Student: Which surface does this nanobody cover on its target, the 50S ribosomal protein L38E from Thermoproteota?

Target sequence: MPKEVKTVEEFLEAAKRASECRVKKSYVYVKTENGVEKRPILKVKARTRRYLYTLKFEDYEKGLEFAKQLKDMVAKGEVCGGNLVVLDKDVEQQLS

Starting nanobody: EVQLVESGGGLVQAGGSLRLSCVASGISVRDSLLAWYRQPPGNERDWVATILGSIEEYADSVKGRFTVSRDNAKNTLYLQMNSLEPEDTATYYCWDFRNRIWGQGTLVTVSS

The predicted pose of the binder on its target:
């Protein structure tokens, strides 16, 4: 069952209980004076039994900043059951 | 070893301002996931603000009044508290999520 959280702190509390976390690039469409433009965003997700907790970063670069910290936490077994899936190859390269 | 040391607490009248400091050693505040929490007398510890790089997040009760910041050269985290209210009375702690380290806390008392 999907569930949106609004802050890094809320997300990390869910991630402590999660079996897996995911990082996914997505897009939003923004009206500008020149029409509708496609803008990248980053989503991080924490899979628990009942909920897929999702934190959305409308500022993509801030999302990458957080995702780098999340990757390190996962690698050390601190959150997400030690399991991280990065769903986009370009995002995976940016996190290396 | 990682150590966080808070300072700057004290007695202030309602409507006043105060800046708290958290001096870090053993970590870099530039790259760390750090937070401010507070514990009102007789109550549980409540989240106040979080900083990671350019990310700043605030509890609803403090938005617009409190600002988290850091000085990388001094390896120090700050909490600027404006328009203080008696409900802001608490012991304030800084927290390093990755290392699971609390500071010793600094007491803020807001009188009416």
């Amino acid at each position: 069952m999907p569930k949106e959280v609004k802050t890094v702190e809320e997300f990390l509390e869910a991630a402590k209980r999660a079996s897996e976390c995911r990082v996914k690039k997505s897009y939003v469409y923004v009206k500008t004076e020149n029409g509708v433009e496609k803008r990248p965003i980053l989503k991080v997700k924490a899979r628990t039994r009942r909920y897929l907790y999702t934190l959305k970063f409308e500022d993509y670069e801030k999302g990458l900043e957080f995702a780098k910290q999340l990757k390190d936490m996962v690698a050390k077994g601190e959150v997400c059951g030690g399991n991280l899936v990065v769903l986009d190859k370009d995002v995976e390269q940016q996190l290396s | 070893e990682v150590q966080l040391v808070e300072s700057g607490g004290g007695l202030v009248q309602a409507g006043g301002s105060l800046r708290l400091s958290c001096v870090a050693s053993g970590i870099s505040v530039r790259d760390s996931l750090l937070a401010w929490y507070r514990q009102p007398p007789g109550n549980e510890r409540d989240w106040v603000a979080t900083i990671l790089g350019s990310i700043e997040e605030y509890a609803d009760s403090v938005k617009g009044r409190f600002t988290v910041s850091r000085d990388n050269a001094k390896n120090t985290l700050y909490l600027q508290m404006n328009s203080l209210e008696p409900e802001d009375t608490a012991t304030y702690y800084c927290w390093d999520f990755r290392n699971r380290i609390w500071g010793q806390g600094t007491l803020v008392t807001v009188s009416s």

Tutor: A largely helical face, where the target's hydrophobic Val8, Leu12, Phe66 and Met73 lie among polar residues such as Glu9, Glu65 and Gln69. Numbering is sequential along each chain. All structures and binding effects here are computed, not measured.

Student: The binder's Glu57, in CDR2, packs against target Thr7 and Val8 and hydrogen-bonds to Val8's backbone. Does p.Glu57Met make the association less stable?

Tutor: Yes, it is predicted to. Methionine keeps the packing but loses that bond, which probably outweighs a new one between binder Thr50 and target Glu9.

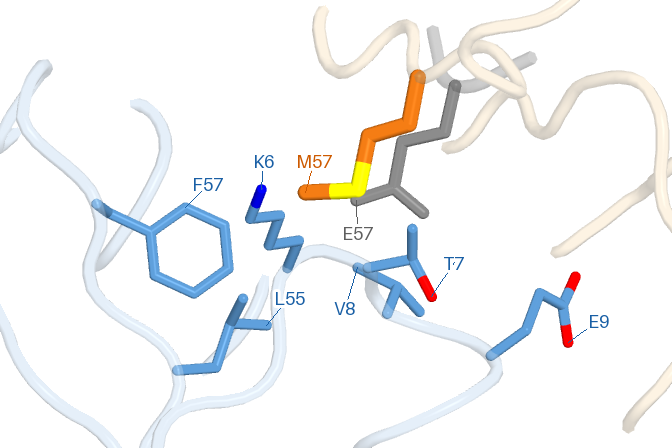
p.Glu57Met near target Thr7 and Val8, with the old side chain gray, the new one orange and target residues blue. In every panel, a dashed line is a polar contact in that particular model; a bond that most other predictions lack is treated as absent in the text.

Student: Leu52, also in CDR2, rests on target Phe66 and Gln69. Does p.Leu52Glu weaken or strengthen binding?

Tutor: It greatly weakens predicted binding, leaving no reliable pose. A charge is probably costly to bury against Phe66, especially near the target's Glu65.

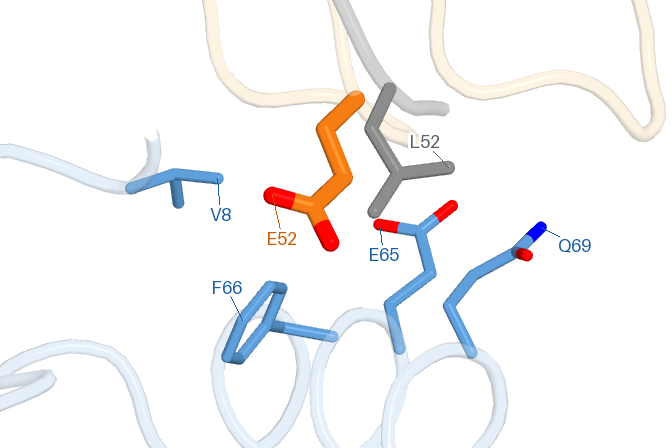
p.Leu52Glu overlaid on the parent's pose, near target Glu65, Phe66 and Gln69.

Student: What is the expected outcome of p.Leu52Thr, replacing that same leucine?

Tutor: Probably improved binding, so this becomes the parent sequence, our basis for comparison. Threonine hydrogen-bonds to target Gln69; a small, neutral side chain seems to suit this partly polar spot.

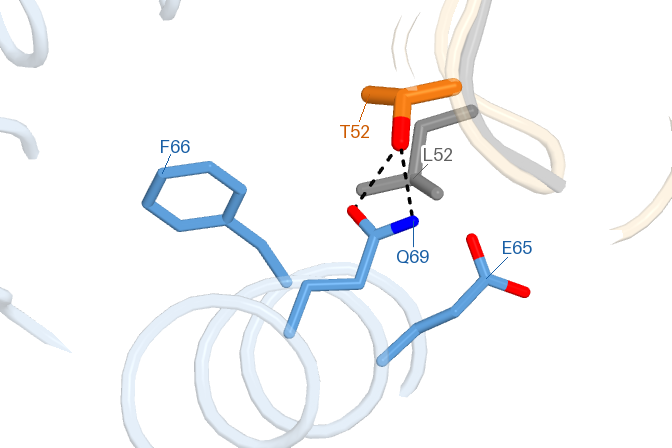
p.Leu52Thr near target Glu65, Phe66 and Gln69.

Student: CDR2's Ile55 touches target Phe57 and Lys62. What affinity change is expected for p.Ile55Tyr?

Tutor: A large decrease. Tyrosine also reaches target Val8, but contacts shift elsewhere, and binder Thr52 loses its bond to Gln69. The bulky ring may push the nanobody out of position.

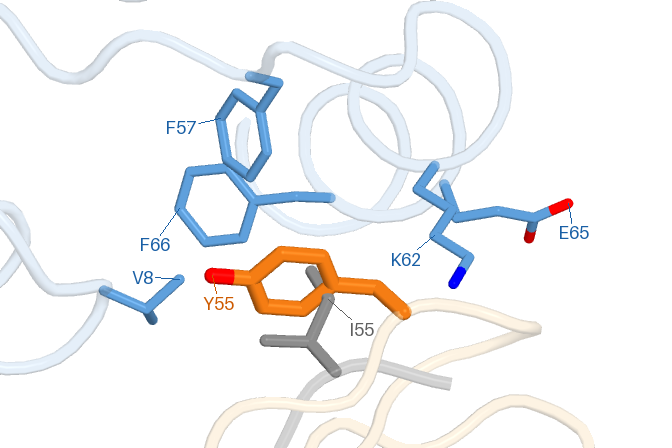
p.Ile55Tyr near target Val8, Phe57 and Lys62.

Student: Arg98, in CDR3, forms salt bridges with target Asp72 and Glu78 and lies against Met73, near the like-charged Lys76. Does p.Arg98Tyr give the target a stronger partner?

Tutor: No, a far weaker one in the prediction, with no dependable pose. Tyrosine cannot form those salt bridges, and its rigid ring may fit poorly.

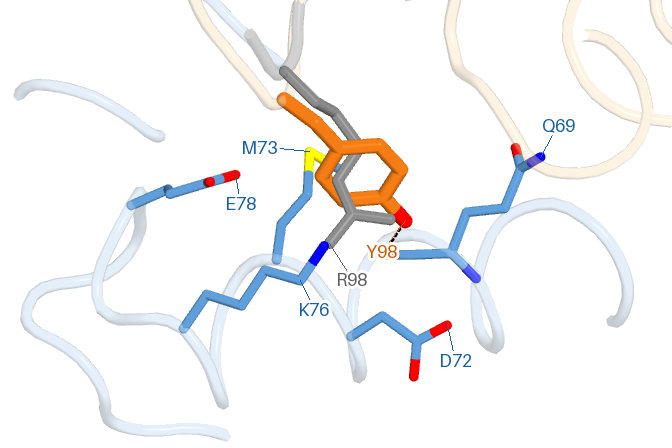
p.Arg98Tyr near target Asp72, Met73, Lys76 and Glu78.

Student: Back to Glu57, with its bond to target Val8. Is p.Glu57Gln better, worse or the same for binding?

Tutor: Better, as modelled, and it is carried forward. Glutamine keeps both the packing and the backbone bond. Shedding a negative charge near target Glu9 may explain the gain.

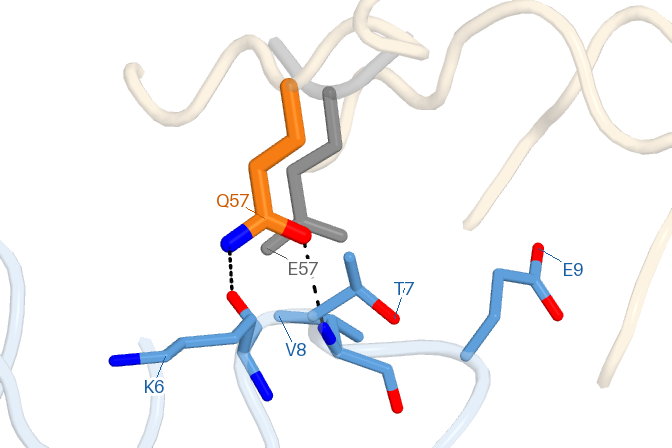
p.Glu57Gln near target Thr7, Val8 and Glu9.

Student: Does p.Arg98Ser, at the arginine bridging target Asp72 and Glu78, make the association less stable?

Tutor: Yes, predicted stability falls. Serine only grazes Glu78, and the lost salt bridges probably matter here, even though binder Leu33 and Phe97 now reach Met73.

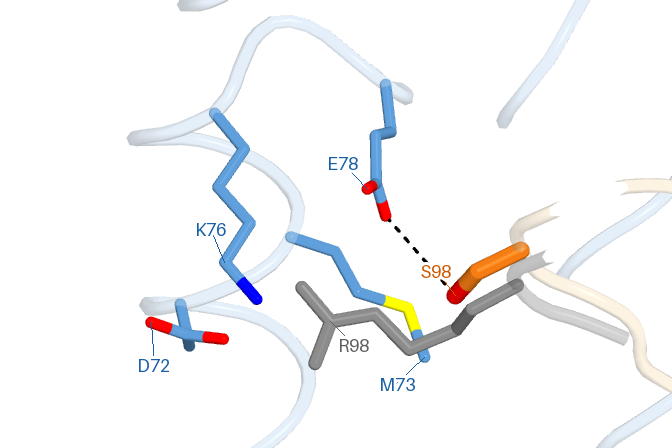
p.Arg98Ser near target Asp72, Met73, Lys76 and Glu78.

Student: CDR3's Phe97 lies on target Leu12 and Lys16. Does p.Phe97Tyr weaken or strengthen binding?

Tutor: Neither; predicted binding is steady, and the parent sequence stays. Tyrosine keeps Leu12, trades Lys16 for Glu9 and Glu13, and hydrogen-bonds to Glu13, while binder Trp47 loses Glu9. The changes seem to cancel.

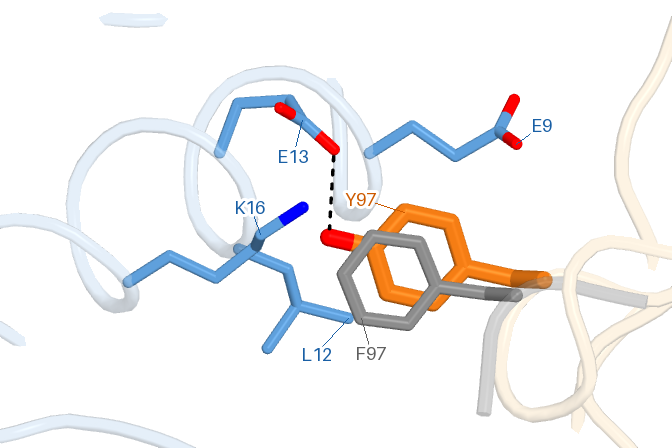
p.Phe97Tyr near target Glu9, Leu12, Glu13 and Lys16.

Student: Thr52 hydrogen-bonds to target Gln69. What outcome is expected from p.Thr52Ser?

Tutor: Probably diminished binding. Serine keeps the bond, so the contacts offer no clear explanation. Threonine's methyl group may help fill space or steady the loop.

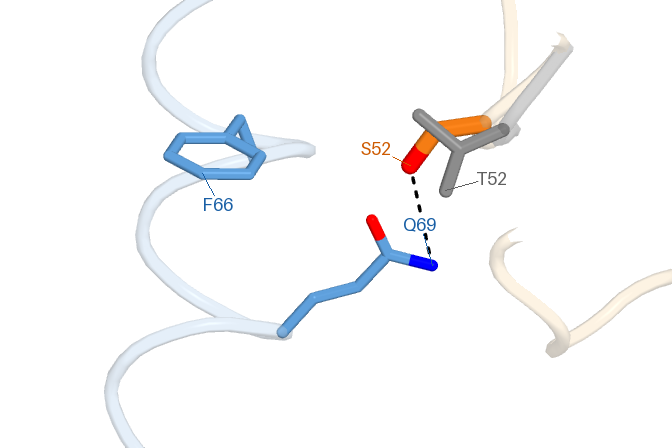
p.Thr52Ser near target Phe66 and Gln69.

Student: Ile55 touches target Phe57 and Lys62, neighbouring Glu56 has no lasting contact, Phe97 touches Leu12 and Lys16, and Arg98 has its salt bridges. What affinity change is expected for p.Ile55Leu/p.Glu56Ile/p.Phe97Tyr/p.Arg98Ser?

Tutor: An increase, and all four enter the parent sequence. Leu55 keeps the same partners, Ile56 stays off the target, Tyr97 hydrogen-bonds to Glu9 and rests on Leu12 and Met73, and Ser98 makes only glancing contact. Target Gln69 now bonds to binder Asp31's backbone instead of Thr52. No single substitution earns the credit: alone, Tyr97 is neutral and Ser98 unfavorable, so context may matter.

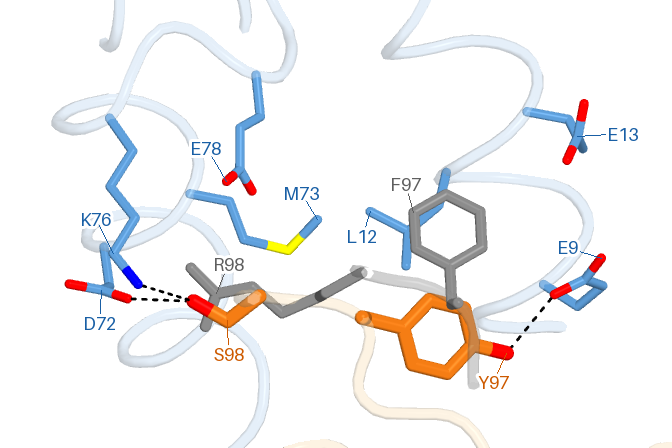
p.Phe97Tyr and p.Arg98Ser near target Glu9, Leu12, Met73 and Glu78.

Student: With Tyr97 now contacting target Glu9, Leu12 and Met73, does p.Tyr97Leu make a stronger partner?

Tutor: No, a much weaker one is predicted, without a trustworthy pose. Since phenylalanine and tyrosine perform alike, the missing aromatic ring probably matters more than the hydroxyl.

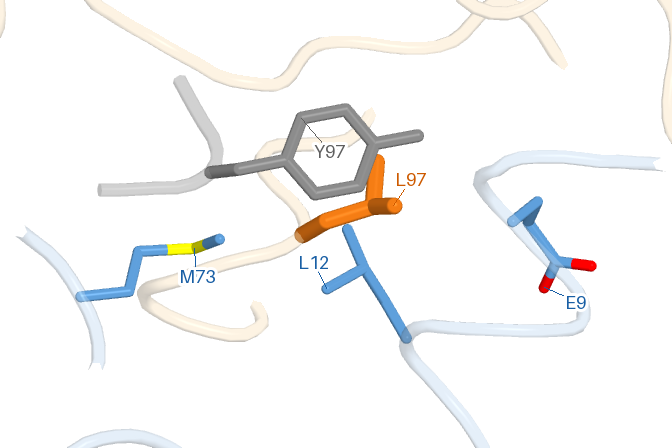
p.Tyr97Leu near target Glu9, Leu12 and Met73.

Student: Gly53, in CDR2, just brushes target Glu65. Is p.Gly53Pro better, worse or the same?

Tutor: Far worse, by prediction. Proline adds little contact, while binder Ser54 loses its backbone bond to Glu65 and Leu55 leaves Lys62. The loop may need a backbone shape that proline forbids.

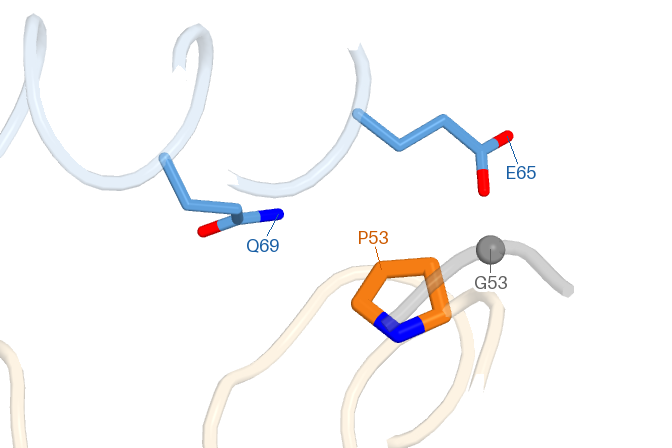
p.Gly53Pro near target Glu65 and Gln69.

Student: In CDR1, Asp31 bonds through its backbone to target Gln69, which Ser32 skims. Thr52 now rests on Phe66, and Tyr97 on Leu12 and Met73. Does p.Asp31Val/p.Ser32Arg/p.Thr52Asn/p.Tyr97Lys destabilize the association?

Tutor: Yes, severely in the prediction, and no credible pose emerges. Replacing the ring at 97 with a charge is a plausible cause, but the four effects cannot be separated.

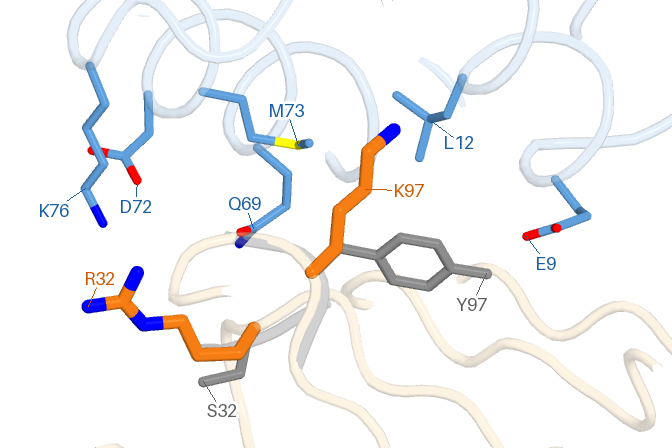
p.Tyr97Lys and p.Ser32Arg overlaid on the parent's pose, near target Leu12, Gln69 and Met73.

Student: Leu55 sits against target Phe57 and Lys62. Does p.Leu55Met weaken or strengthen binding?

Tutor: It weakens computed binding. Methionine keeps both partners and adds target Val8 and a backbone bond to Glu65, so the contacts don't explain the loss. Its flexibility might carry a cost.

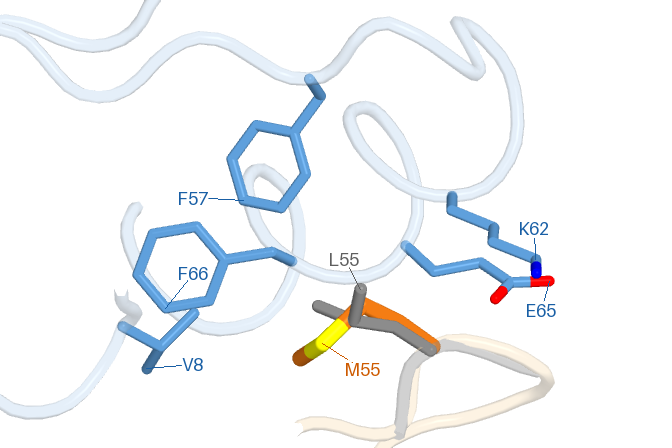
p.Leu55Met near target Val8, Phe57, Lys62 and Glu65.

Student: Asp31 bonds to target Gln69, Thr52 touches Phe66, Leu55 touches Phe57 and Lys62, and Ser98 skims Met73, Lys76 and Glu78. What is expected from p.Asp31Thr/p.Thr52Leu/p.Leu55Ile/p.Ser98Arg?

Tutor: Probably diminished binding. Arg98 regains a salt bridge to Asp72 and Leu52 packs more widely, but Thr31 loses the Gln69 bond, Ile55 misses Phe57, and binder Ser54 no longer bonds to Glu65. Those losses may outweigh the gains, though no one substitution can be blamed.

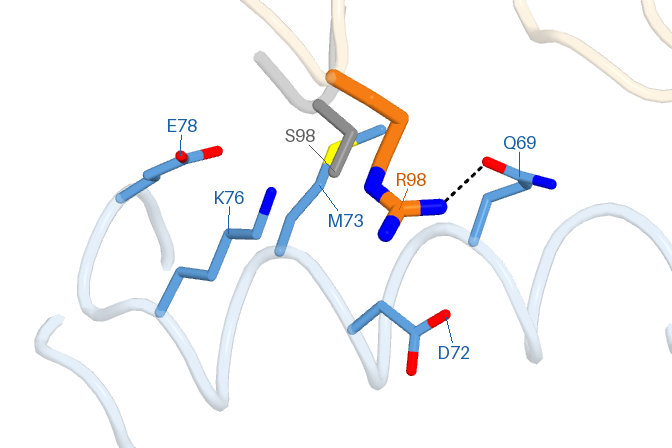
p.Ser98Arg near target Gln69, Asp72, Met73 and Lys76.

Student: For Leu55 again, against target Phe57 and Lys62, what affinity change is expected from p.Leu55Pro?

Tutor: A steep decrease, with no convincing pose. Proline has less reach and no backbone NH, so it could disrupt both the packing and the loop.

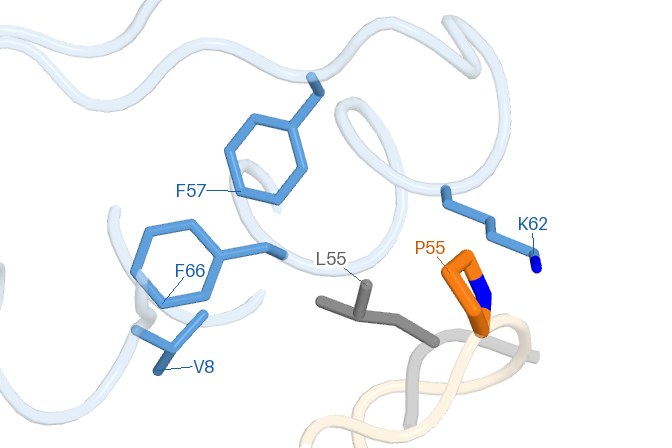
p.Leu55Pro overlaid on the parent's pose, near target Phe57 and Lys62.

Student: Ser98 lightly touches target Met73, Lys76 and Glu78. Does p.Ser98Asp make a stronger partner?

Tutor: No, it is predicted to be far weaker and cannot be placed reliably. Despite the nearby Lys76, target Asp72 and Glu78 probably repel another acid.

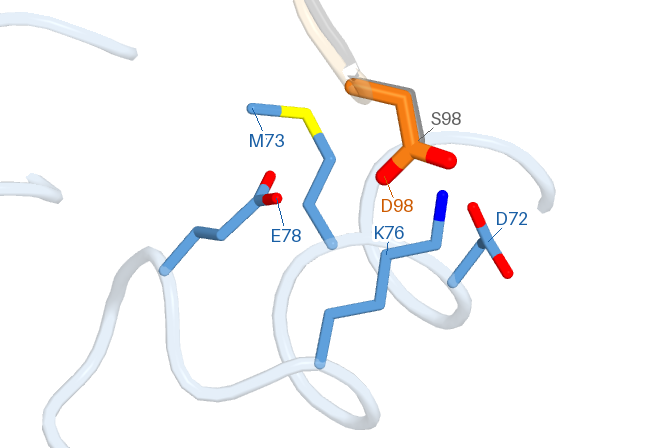
p.Ser98Asp overlaid on the parent's pose, near target Asp72, Lys76 and Glu78.

Student: Thr52 meets target Phe66, Leu55 meets Phe57 and Lys62, Tyr97 covers Leu12 and Met73, and Ser98 skims Glu78. Is p.Thr52Ser/p.Leu55Phe/p.Tyr97Asn/p.Ser98Pro better, worse or the same?

Tutor: Much worse in the model, with no settled pose. Serine at 52, a ring at 55 and loss of the ring at 97 each echo an earlier setback, but their shares here are unknown.

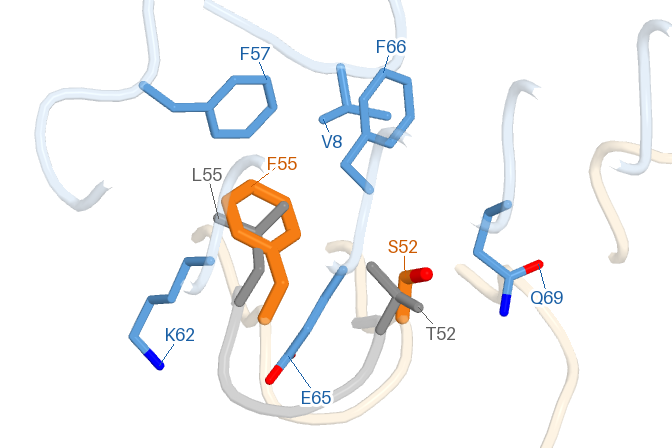
p.Leu55Phe and p.Thr52Ser near target Phe57, Lys62, Phe66 and Gln69.

Student: Thr50, in CDR2, hardly reaches target Val8. Does p.Thr50Leu make the association less stable?

Tutor: No, predicted stability rises, and the substitution is kept. Leucine packs against Val8 and Glu9, while binder Tyr37 and Tyr97 lose their hydrogen bonds to Glu9. Better hydrophobic filling apparently outweighs those bonds.

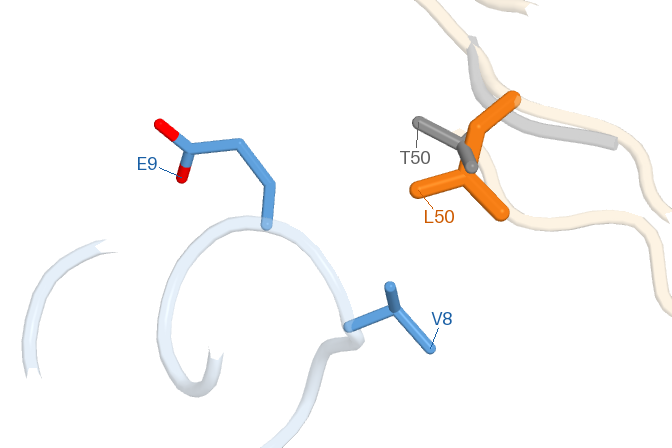
p.Thr50Leu near target Val8 and Glu9.

Student: Which design is best overall?

Tutor: That variant, which has a confidently modelled interface and is predicted to bind far better than the starting nanobody. It carries p.Thr50Leu/p.Leu52Thr/p.Ile55Leu/p.Glu56Ile/p.Glu57Gln/p.Phe97Tyr/p.Arg98Ser.

Final sequence: EVQLVESGGGLVQAGGSLRLSCVASGISVRDSLLAWYRQPPGNERDWVALITGSLIQYADSVKGRFTVSRDNAKNTLYLQMNSLEPEDTATYYCWDYSNRIWGQGTLVTVSS

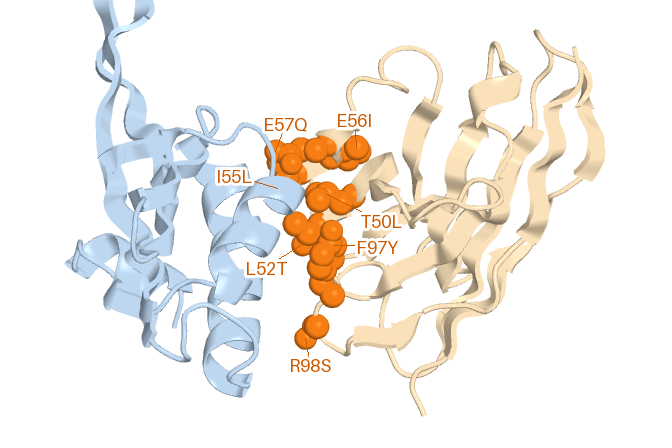
The final complex, with the target pale blue, the binder pale orange and side chains that differ from the start as orange spheres.

Student: So what does this target want from a binder?

Tutor: The predictions favor hydrophobic cover with well-placed neutral polar groups. Binder Trp47 and Leu50 cover the target's Thr7, Val8 and Glu9, while glutamine at 57 bonds to Val8's backbone. Position 97 prefers an aromatic ring over Leu12 and Met73, and 55 a branched aliphatic side chain against Phe57 and Lys62. Threonine suits 52, and glycine at 53 seems to help Ser54 bond to Glu65. Binder Asp31 and Leu33 hold target Gln69.

Position 98 depends on context: arginine beats serine as a lone change, yet the final Ser98 hydrogen-bonds to target Asp72 and Lys76. The predictions argue against acids at 52 or 98, tyrosine at 55 or 98, proline at 53 or 55, and giving up the ring at 97.